User: Which surface of the target does this binder cover? The target is a plasmid stabilization protein from Bacteroidota, possibly one domain of it, and the binder is an antibody Fv.
Target: MKTKIKEFIGEIENAETIDEIHNVKKLKGYSTAYRWRTGDYRLGFYKDDNGIELARFVKRNDIYKVFP
Starting heavy and light chains: VH: QVQLLESGGKLVKPGGSLRLSCAASGFTYNPLYEIWIRQAPGKGLEWISYIIPSINLRIYADSLMGRFTISRDNAKNSLYLQMNSLRTEDTAVYYCARTELLESDSGSLTDAIAHWGQGTLVTVSS VL: DIVMTQSPLSLPVTPGEPASISCRSSQSVLDDDGNNYLEWYLQKPGQSPQLLIYLASNRFSGVPDRFSGSGSGTDFTLKISRVEAEDAGVYYCMQSFHVQWTFGGGTKVEIK

Structure prediction before any mutation:
């Protein structure tokens, strides 16, 4: 999990926009909710003009039970 | 010499709001994590929140459930904690802290909490 | 949530004798890079916490070599080979493996 958050930080730092990041998906029906995928893990986060708020980081089978 | 200095702790009634500040000086590097940790009287340490300033990423302990907001003023090199809907169980000393990038004997890297402020006391009481 | 459980809660020690503190995590803190993301902190009476050990076994700068950390996965130990008066305080383990960090409940070391 620690190595996965470092991977996410690198993806964000190297991109100009969220849309440039591989394995990111905006969740349909939600205004600011996104999911980043890496291996068996899913990182649910909110993004607006003020930054990123990490909400959940769990195994893929669990993410939509707890996020958004 | 690096220094972190918290301020803003005071007596507040339940349901009230309070903003804590943390001024940093003497750092010659950009920490990966800037952190709030609290300690209720006679109790252990509890992590509250951190920000990753390089990407403006924030995360909170689940127990806070949106009552607290961490933020940073880059120009002032200052960290903030906005606390709303305060409860008596929020009574604690609040520490700000920063990580330092450290290398293990085997060459592995981690960011660990090497720098702590002195803390500021928040009392939530009728 | 990863729960960190420390034992004992309190540890009275005669100066010059060894001390051993246990920390167990409810989930493994060993990551895919082979590192255990577990740290030890000391809070001396009336002071802010200070870092002792990172990545389970590495001493932070200025920490005496009488302190050693060991363990992997879910079971971790902090040892003090010969306790000195200045070692009194509360010792906390903390996991930084998960994105939400958690401290153990603390072990109070008292010098008799």
């Amino acid at each position: 999990m620690k190595t996965k958050i470092k991977e996410f930080i690198g993806e964000i730092e190297n991109a100009e926009t969220i849309d440039e990041i591989h394995n990111v998906k905006k969740l349909k029906g939600y205004s600011t909710a996104y999911r980043w995928r890496t291996g068996d893990y899913r990182l649910g986060f909110y993004k607006d003009d003020n930054g990123i708020e990490l909400a959940r980081f769990v195994k893929r089978n669990d993410i939509y039970k707890v996020f958004p | 010499q690096v220094q972190l200095l918290e301020s803003g702790g005071k007596l507040v009634k339940p349901g009230g709001s309070l903003r804590l500040s943390c001024a940093a000086s003497g750092f010659t590097y950009n920490p990966l994590y800037e952190i709030w940790i609290r300690q209720a009287p006679g109790k252990g340490l509890e992590w509250i929140s951190y920000i990753i300033p390089s990407i403006n990423l924030r995360i909170y302990a689940d127990s806070l459930m949106g009552r607290f907001t961490i933020s940073r003023d880059n120009a002032k090199n200052s960290l903030y904690l906005q606390m709303n809907s305060l409860r008596t169980e929020d009574t604690a000393v609040y520490y700000c802290a920063r990580t330092e990038l450290l290398e293990s004997d085997s060459g592995s890297l981690t960011d660990a909490i090497a720098h702590w402020g002195q803390g500021t006391l928040v009392t939530v009481s009728s | 949530d990863i729960v960190m459980t420390q034992s004992p809660l309190s540890l009275p020690v005669t100066p010059g004798e060894p001390a051993s503190i246990s920390c167990r995590s409810s989930q493994s803190v060993l990551d895919d890079d082979g590192n255990n993301y577990l740290e030890w902190y000391l809070q001396k009476p009336g002071q802010s916490p200070q870092l002792l050990i990172y990545l389970a076994s590495n001493r932070f700068s200025g920490v005496p070599d009488r302190f050693s950390g060991s363990g992997s996965g879910t079971d971790f130990t902090l040892k003090i080979s010969r306790v000195e008066a200045e070692d009194a305080g509360v010792y906390y383990c903390m996991q930084s493996f998960h994105v939400q960090w958690t401290f153990g409940g603390g072990t109070k070391v008292e010098i008799k």

Model: It covers one helical face and the edge of a neighboring strand. The target's Lys2 to Glu13 supply the helical part, with Ile5, Phe8, Ile9 and Ile12 as nonpolar residues and Lys2, Lys6 and Glu13 as charged ones. Met1 lies beside them, and Asn50 to Phe57 form a loop and strand. Heavy-chain CDR-H2 runs along that strand, pairing backbone to backbone with Ile52 and Leu54, and also reaches Ile9 and Glu13. Light-chain CDR-L1 and CDR-L3 gather around Met1, Lys2, Thr3 and Ile5. Binder residues are numbered sequentially along each chain, not by an antibody scheme. Everything said here about structure or binding comes from computer modelling; none of it has been measured at the bench.

User: The first round changes CDR-L3 twice, light-chain His98Leu + light-chain Gln100His. Would this pair be considered an affinity-maturing change?

Model: Yes, the pair is predicted to mature affinity, and it becomes the current lead. His98 already packs against the target's Met1, and Leu98 does the same. Gln100 has no steady target contact, while His100 only grazes Ala55 and Arg56. Leucine's nonpolar side chain probably suits Met1 better than histidine does, but the two mutations come together, so neither can claim the gain. It also comes despite two losses: light-chain Asp31 no longer packs on Thr3, and the backbone pairing of Phe97 with Lys2 disappears.

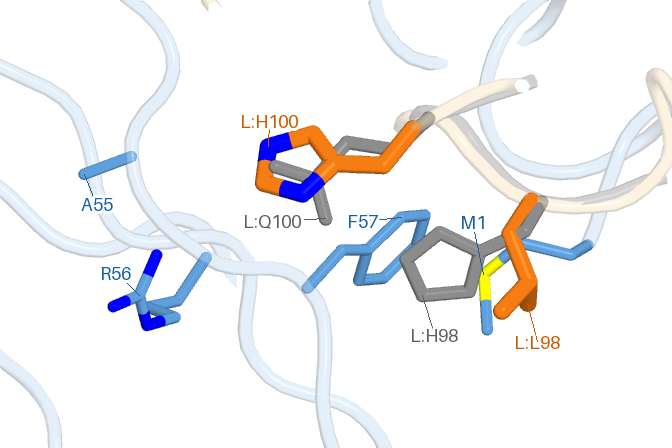
Light-chain His98Leu + Gln100His near target residues Met1, Ala55, Arg56 and Phe57, with the old side chains gray, the new ones orange and the target's residues blue. These views use one predicted model apiece and draw its polar contacts as dashes; a bond that most other predictions lack is treated as absent in the text.

User: Next come two serines in the same loop, light-chain Val99Ser + light-chain His100Ser. Is binding to the target lower or higher after them?

Model: Lower, according to the prediction, so the current lead stays. Val99 packs on the target's Ile5, Leu54 and Phe57, and His100 lightly touches Ala55 and Arg56. The model cannot place either serine with confidence. A likely reason is that small, polar serine is a poor substitute for valine against three nonpolar residues, though the double change leaves the share of each mutation open.

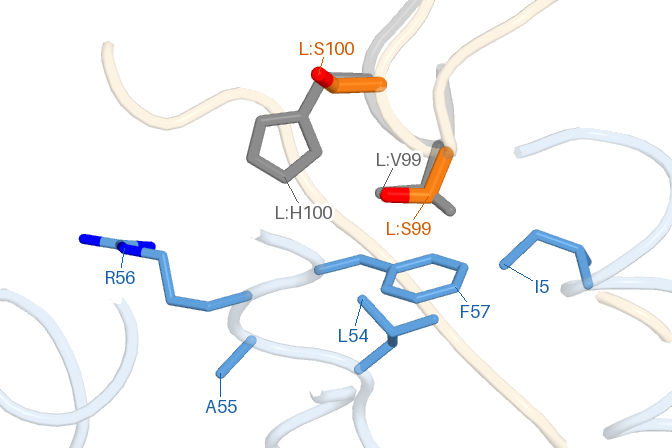
Light-chain Val99Ser + His100Ser near target residues Ile5, Leu54, Ala55, Arg56 and Phe57.

User: This round pairs a CDR-L1 mutation with a CDR-L3 one: light-chain Asp31Pro + light-chain Leu98Val. Does the variant represent an improvement in binding to the target?

Model: No, it is a predicted regression, and the current lead is kept. The Asp31 side chain hydrogen-bonds to the backbone of Met1, Lys2 and Thr3 and packs on Lys2; Leu98 packs on Met1. Neither replacement gets a reliable position in the model. Proline's side chain cannot make Asp31's hydrogen bonds, which may explain part of the drop, but the smaller valine could contribute too.

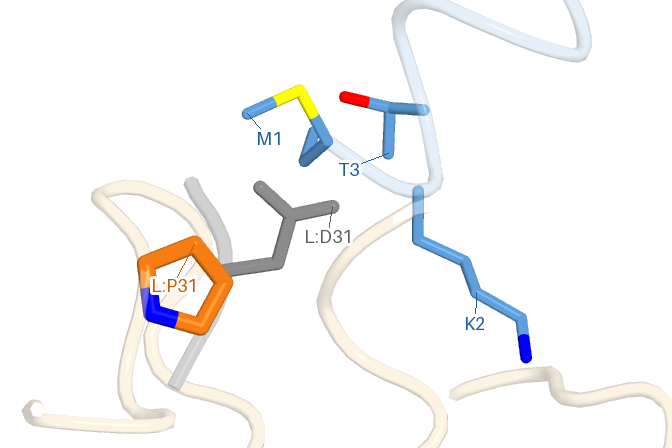
Light-chain Asp31Pro near target residues Met1, Lys2 and Thr3.

User: Now a single mutation at the center of CDR-L3, light-chain Val99Pro. Would it be considered affinity-maturing?

Model: No, predicted affinity stays flat, and Val99 remains in the current lead. Pro99 keeps the packing on the target's Ile5, Leu54 and Phe57 and adds Met1. Nearby, Asp31 regains its packing on Thr3 and Phe97 its backbone pairing with Lys2. Both side chains are nonpolar, which probably explains why the swap is tolerated. The added contacts bring no visible predicted benefit.

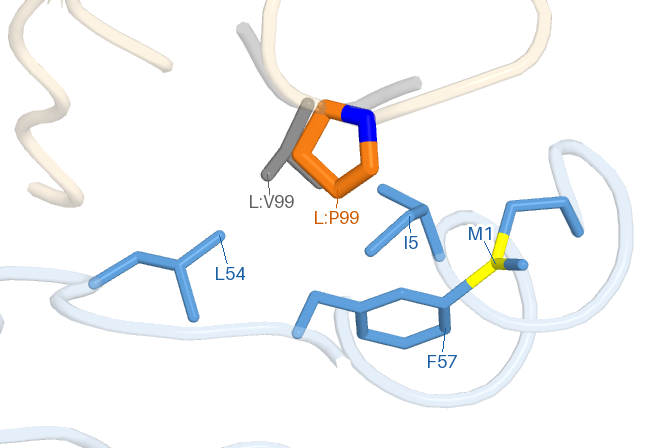
Light-chain Val99Pro near target residues Met1, Ile5, Leu54 and Phe57.

User: One mutation in each chain this time, heavy-chain Leu57Ala in CDR-H2 + light-chain Asp32Ser in CDR-L1. Is predicted binding lower or higher with both?

Model: Higher, in the model's estimate, and both enter the current lead. Leu57 packs on the target's Phe8, Ile52 and Leu54, whereas Ala57 keeps only Ile52. In exchange, neighboring heavy-chain Ile55 now packs on Phe8. Asp32 has no steady target contact, but Ser32 hydrogen-bonds to Thr3. The smaller alanine may make room for Ile55, and the new hydrogen bond may help; this round cannot separate them.

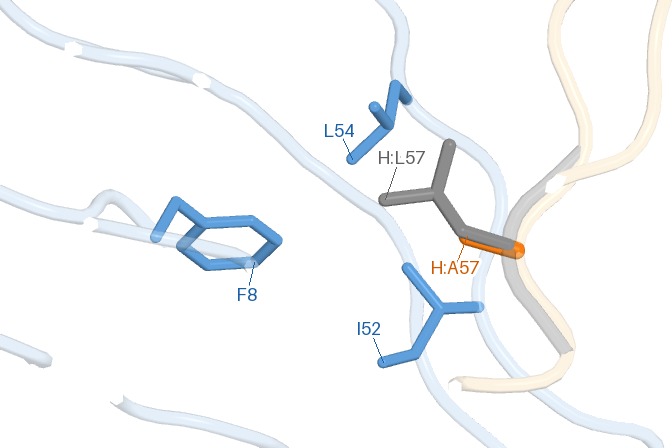
Heavy-chain Leu57Ala near target residues Phe8, Ile52 and Leu54.

User: Proline returns at position 31, with a different partner: light-chain Asp31Pro + light-chain His100Arg. Does this variant represent an improvement?

Model: No; predicted binding is neither better nor worse, so the current lead stands. Pro31 loses all of Asp31's contacts with Met1, Lys2 and Thr3, and Ser32 and Asp33 lose theirs with Thr3. Arg100 hydrogen-bonds to the backbone of Ala55, but sits near the target's Arg56, a like charge. Heavy-chain Asp111 also gains a salt bridge with Lys6. These gains may offset the losses, but the pairing hides what each mutation does alone.

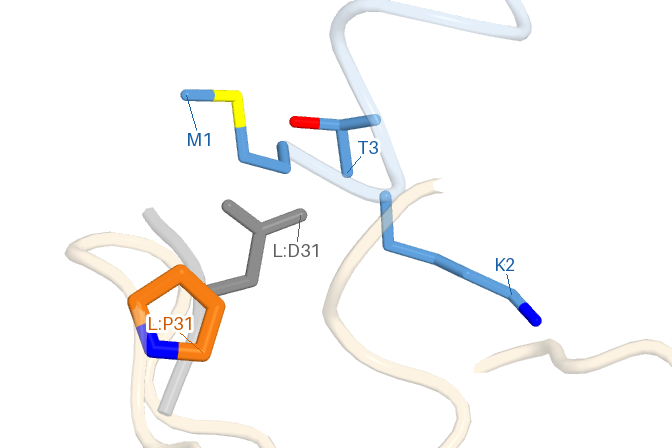
Light-chain Asp31Pro near target residues Met1, Lys2 and Thr3.

User: Back in CDR-L3, the next round is light-chain Ser96Asp + light-chain Val99Pro. Would that be considered an affinity-maturing change?

Model: No, affinity is predicted to hold level, and neither mutation is carried forward. Residue 96 keeps its backbone hydrogen bond to the target's Lys2, and Asp96 adds a salt bridge to the same lysine. Pro99 packs on Ile5 and Phe57, just as Val99 does. The opposite charges are well matched, yet the extra salt bridge yields no clear predicted gain, perhaps because Lys2 is already held by the backbone contact.

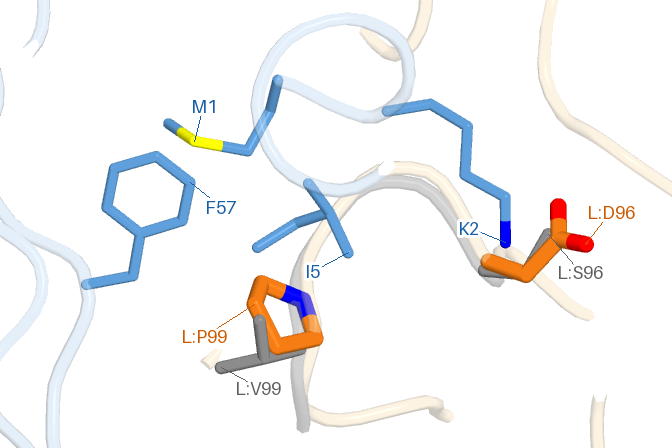
Light-chain Ser96Asp + Val99Pro near target residues Met1, Lys2, Ile5 and Phe57.

User: Heavy-chain Glu103Arg reverses a charge in CDR-H3. Is predicted binding lower or higher after it?

Model: Much higher by prediction, and Arg103 joins the current lead. The contacts do not explain why: neither Glu103 nor Arg103 has a steady contact with the target, and no other contact changes. The mutation stands alone in this round, so the predicted gain belongs to it, but its cause remains open.

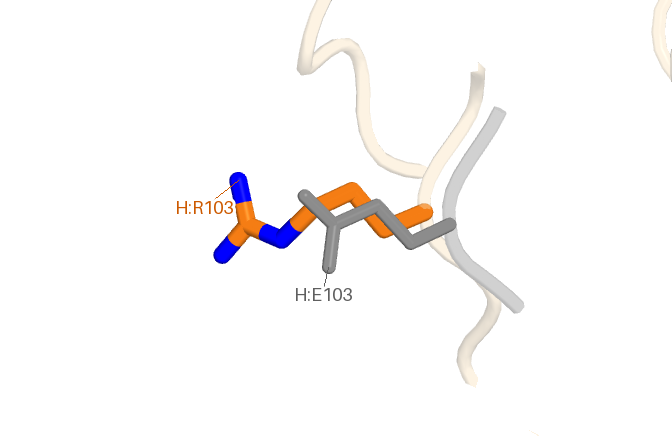
Heavy-chain Glu103Arg, with no target residue close enough to be drawn.

User: Light-chain Tyr37Val trades an aromatic CDR-L1 residue for a smaller one. Does it represent an improvement?

Model: No; the prediction shows essentially no change, and Tyr37 stays. Both side chains pack on the target's Lys2. With Val37, Asp31, Ser32 and Asp33 lose contacts with Thr3, while heavy-chain Leu32 packs on Ile9 and light-chain Ser96 gains a hydrogen bond to Lys2. An aromatic ring does not appear essential here, and the gains and losses may balance.

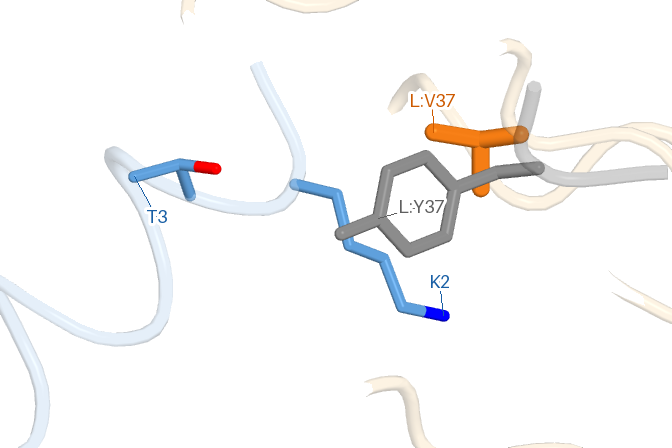
Light-chain Tyr37Val near target residues Lys2 and Thr3.

User: Heavy-chain Ala57Leu restores the starting residue in CDR-H2. Would it be considered affinity-maturing in the present design?

Model: No, it is predicted to erode affinity, so Ala57 remains. Leu57 recovers packing on the target's Phe8 and Leu54 in addition to Ile52, and light-chain Val99 packs on Leu54 again. But heavy-chain Ile55 loses Phe8, and Arg58 loses its packing on Glu53. The bulkier leucine probably displaces useful neighbors. Because it is the only mutation, this round supports alanine at 57 directly.

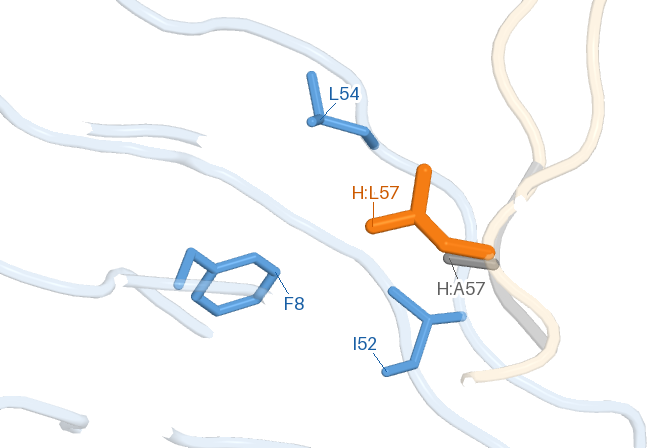
Heavy-chain Ala57Leu near target residues Phe8, Ile52 and Leu54.

User: Two polar or charged replacements follow, heavy-chain Asn56Gln in CDR-H2 + light-chain Tyr37Lys in CDR-L1. Is predicted binding lower or higher?

Model: Far lower in the prediction, and the current lead is unchanged. Asn56 hydrogen-bonds through its side chain to the backbone of the target's Asn50; Gln56 loses that bond but keeps the backbone pairing with Ile52. Tyr37 packs on Lys2, while Lys37 only brushes Thr3. Asp31 also loses its bonds to the backbone of Met1 and Lys2. A positive charge is probably a poor choice beside Lys2, but the blame cannot be divided between the two mutations.

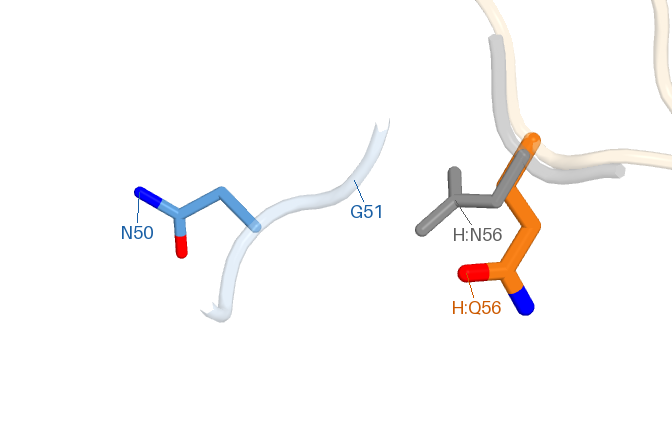
Heavy-chain Asn56Gln near target residues Asn50 and Gly51.

User: Next is heavy-chain Leu109Ala in CDR-H3 + light-chain Ser96Asn in CDR-L3. Does the pair represent an improvement in binding?

Model: No; binding is predicted to be about the same, and neither mutation is adopted. Leu109 makes only slight contact with the target's Lys6, and Ala109 makes none that lasts. Asn96 keeps the backbone hydrogen bond to Lys2 and adds packing there, though Asp31 loses its own packing on Lys2. So little changes overall that a flat result seems reasonable.

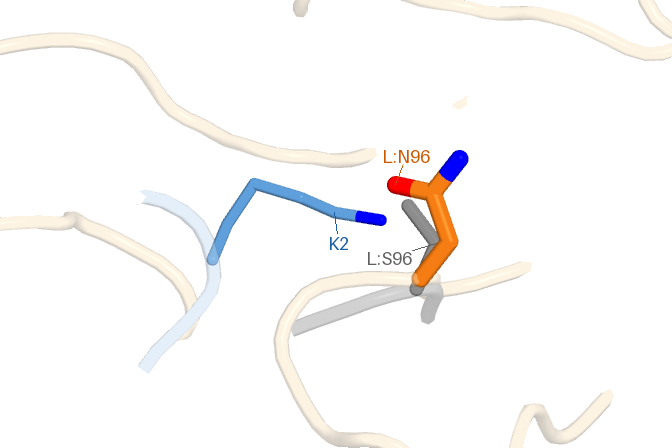
Light-chain Ser96Asn near target residue Lys2.

User: Light-chain Ser32Thr is a small step within CDR-L1. Would it be considered an affinity-maturing change?

Model: No, the predicted affinity does not move, and Ser32 stays. Both residues hydrogen-bond to the target's Thr3, and both carry a hydroxyl group, which probably makes them interchangeable here. Threonine's extra bulk finds no new target contact, and Asp31 loses its packing on Lys2.

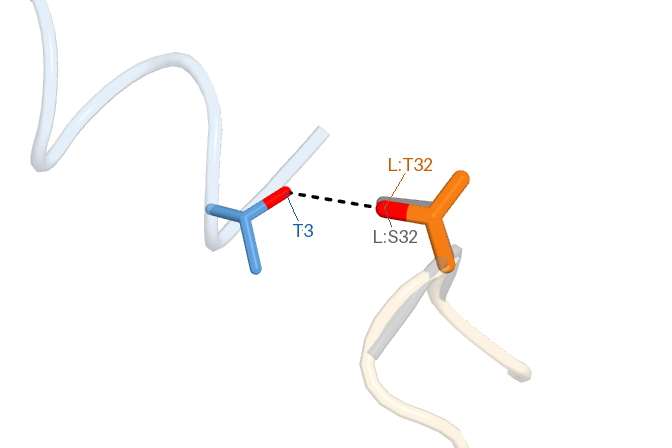
Light-chain Ser32Thr near target residue Thr3.

User: Heavy-chain Asp111Leu replaces a charged CDR-H3 residue with a nonpolar one. Is predicted binding lower or higher?

Model: Lower, the model predicts, so Asp111 is retained. Asp111 forms a salt bridge with the target's Lys6; Leu111 has no steady contact. Losing that opposite charge is the likeliest reason. Other contacts go too: heavy-chain Arg58 with Glu53, and light-chain Asp31 and Ser32 with Thr3.

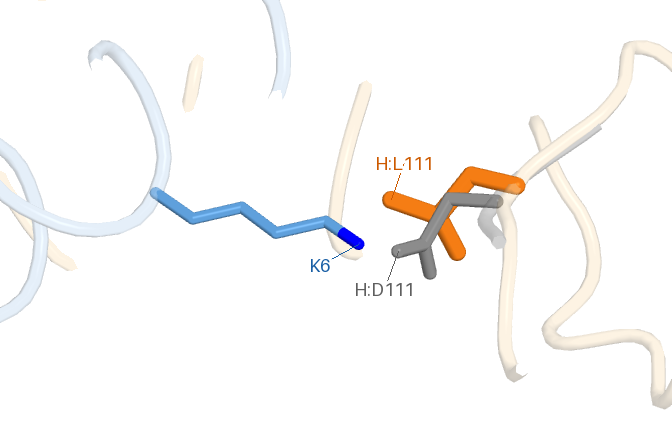
Heavy-chain Asp111Leu near target residue Lys6.

User: Heavy-chain Ile52Gly in CDR-H2 + light-chain Val99Asn in CDR-L3 alters both chains. Does this represent an improvement?

Model: No, it is a large predicted regression, and the current lead holds. Ile52 packs on the target's Ile9, which Gly52 cannot reach. Val99 packs on Ile5 and Phe57, while Asn99 makes only faint contacts around them. Heavy-chain Ile55 also loses Phe8, and Asn56 loses its hydrogen bonds to Asn50 and Ile52. Removing nonpolar side chains from a nonpolar patch probably hurts, but the two mutations are not separated.

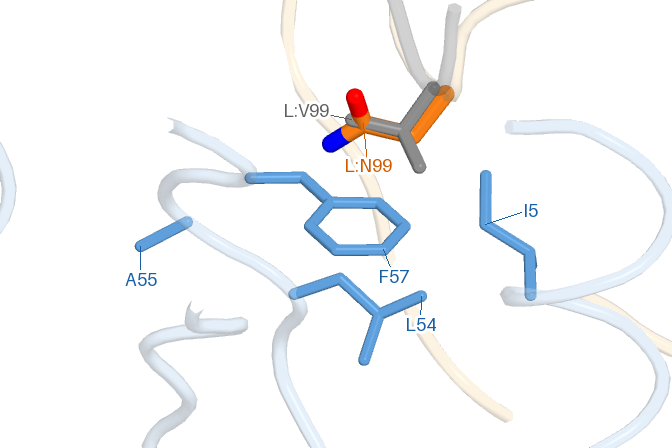
Light-chain Val99Asn near target residues Ile5, Leu54, Ala55 and Phe57.

User: Now heavy-chain Arg58Glu in CDR-H2 + light-chain Ser96Gly in CDR-L3. Would that be considered affinity-maturing?

Model: No, the pair is predicted to erode affinity, and neither is kept. Arg58 packs on the target's Glu53 and hydrogen-bonds to the backbone of Asn50. Glu58 retains the backbone pairing with Ile52 and Leu54, but loses the Asn50 bond and sets a like charge against Glu53. That repulsion is a probable cause. Gly96 keeps the backbone hydrogen bond to Lys2, though its own effect is untested.

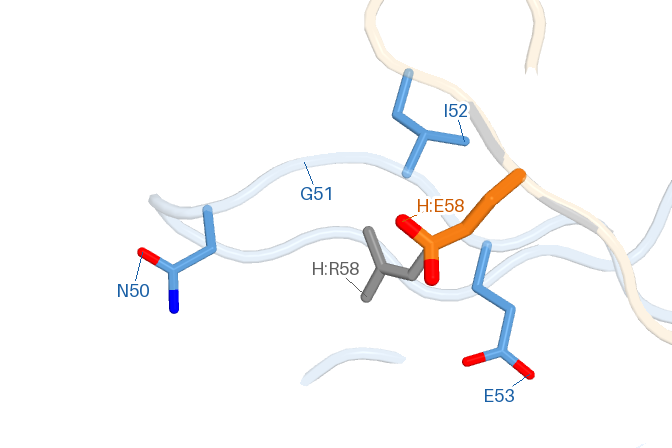
Heavy-chain Arg58Glu near target residues Asn50, Gly51, Ile52 and Glu53.

User: Heavy-chain Ser54Ala removes a hydroxyl group from CDR-H2. Is predicted binding lower or higher after it?

Model: Neither; it is predicted to be essentially the same, and Ser54 stays. Ser54 hydrogen-bonds to the target's Glu13 and packs on it, while Ala54 barely reaches it. That hydrogen bond therefore seems to add little to predicted binding.

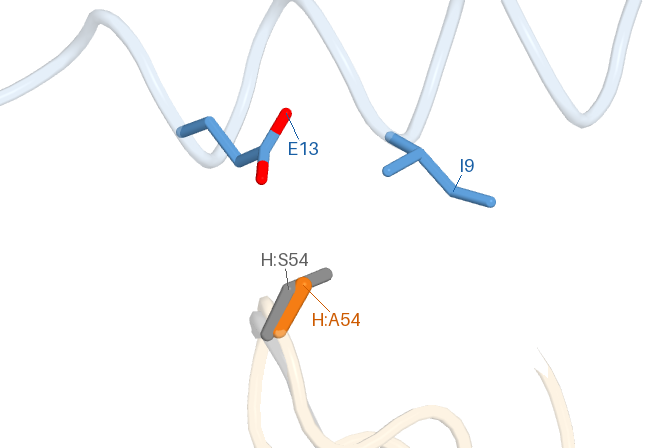
Heavy-chain Ser54Ala near target residues Ile9 and Glu13.

User: Which design is the overall best, and how does it differ from the start?

Model: It is the lead set by heavy-chain Glu103Arg, predicted to bind far better than the starting design. It carries heavy-chain Leu57Ala + Glu103Arg and light-chain Asp32Ser + His98Leu + Gln100His.
Final heavy and light chains: VH: QVQLLESGGKLVKPGGSLRLSCAASGFTYNPLYEIWIRQAPGKGLEWISYIIPSINARIYADSLMGRFTISRDNAKNSLYLQMNSLRTEDTAVYYCARTELLRSDSGSLTDAIAHWGQGTLVTVSS VL: DIVMTQSPLSLPVTPGEPASISCRSSQSVLDSDGNNYLEWYLQKPGQSPQLLIYLASNRFSGVPDRFSGSGSGTDFTLKISRVEAEDAGVYYCMQSFLVHWTFGGGTKVEIK

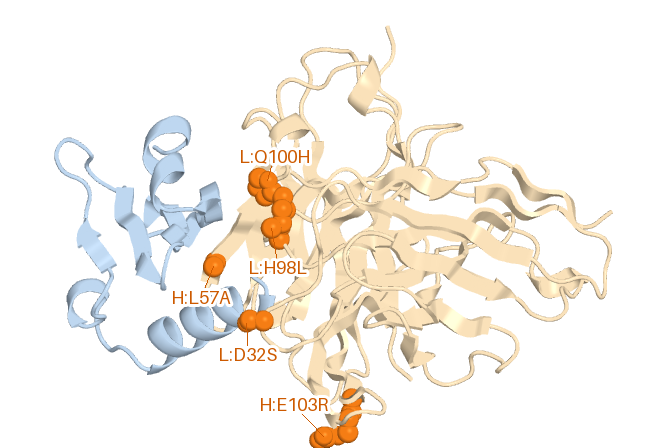
The whole final complex, with the target pale blue, the binder pale orange and the side chains that differ from the start shown as orange spheres.

User: So what does this target want from a binder?

Model: The predictions favor nonpolar side chains over its nonpolar patch. At light-chain 99, valine and proline serve equally well against Ile5 and Phe57, while serine and asparagine appear only in weaker pairs. Heavy-chain Ile52 and light-chain Leu98 fit the same pattern, against Ile9 and Met1, but their replacements were never tested alone. At heavy-chain 57, small alanine is favored over leucine, even though leucine touches more.

Charge should complement the target: Asp111 faces Lys6, and Arg58 faces Glu53. The case for Asp111 is the cleaner one, since Arg58 was changed alongside another residue. It seems wise to avoid lysine at light-chain 37, near Lys2, and to keep heavy-chain Asn56, though those two were changed together.

Some positions are forgiving. Light-chain 32 accepts serine or threonine, light-chain 37 accepts tyrosine or valine, and heavy-chain 54 accepts serine or alanine. Light-chain Asp31 makes many contacts, yet proline there gives one weaker pair and one neutral pair, so its importance is unsettled. Arginine at heavy-chain 103 is strongly favored for reasons the contacts do not show. Counting contacts alone is therefore a poor guide to predicted binding here.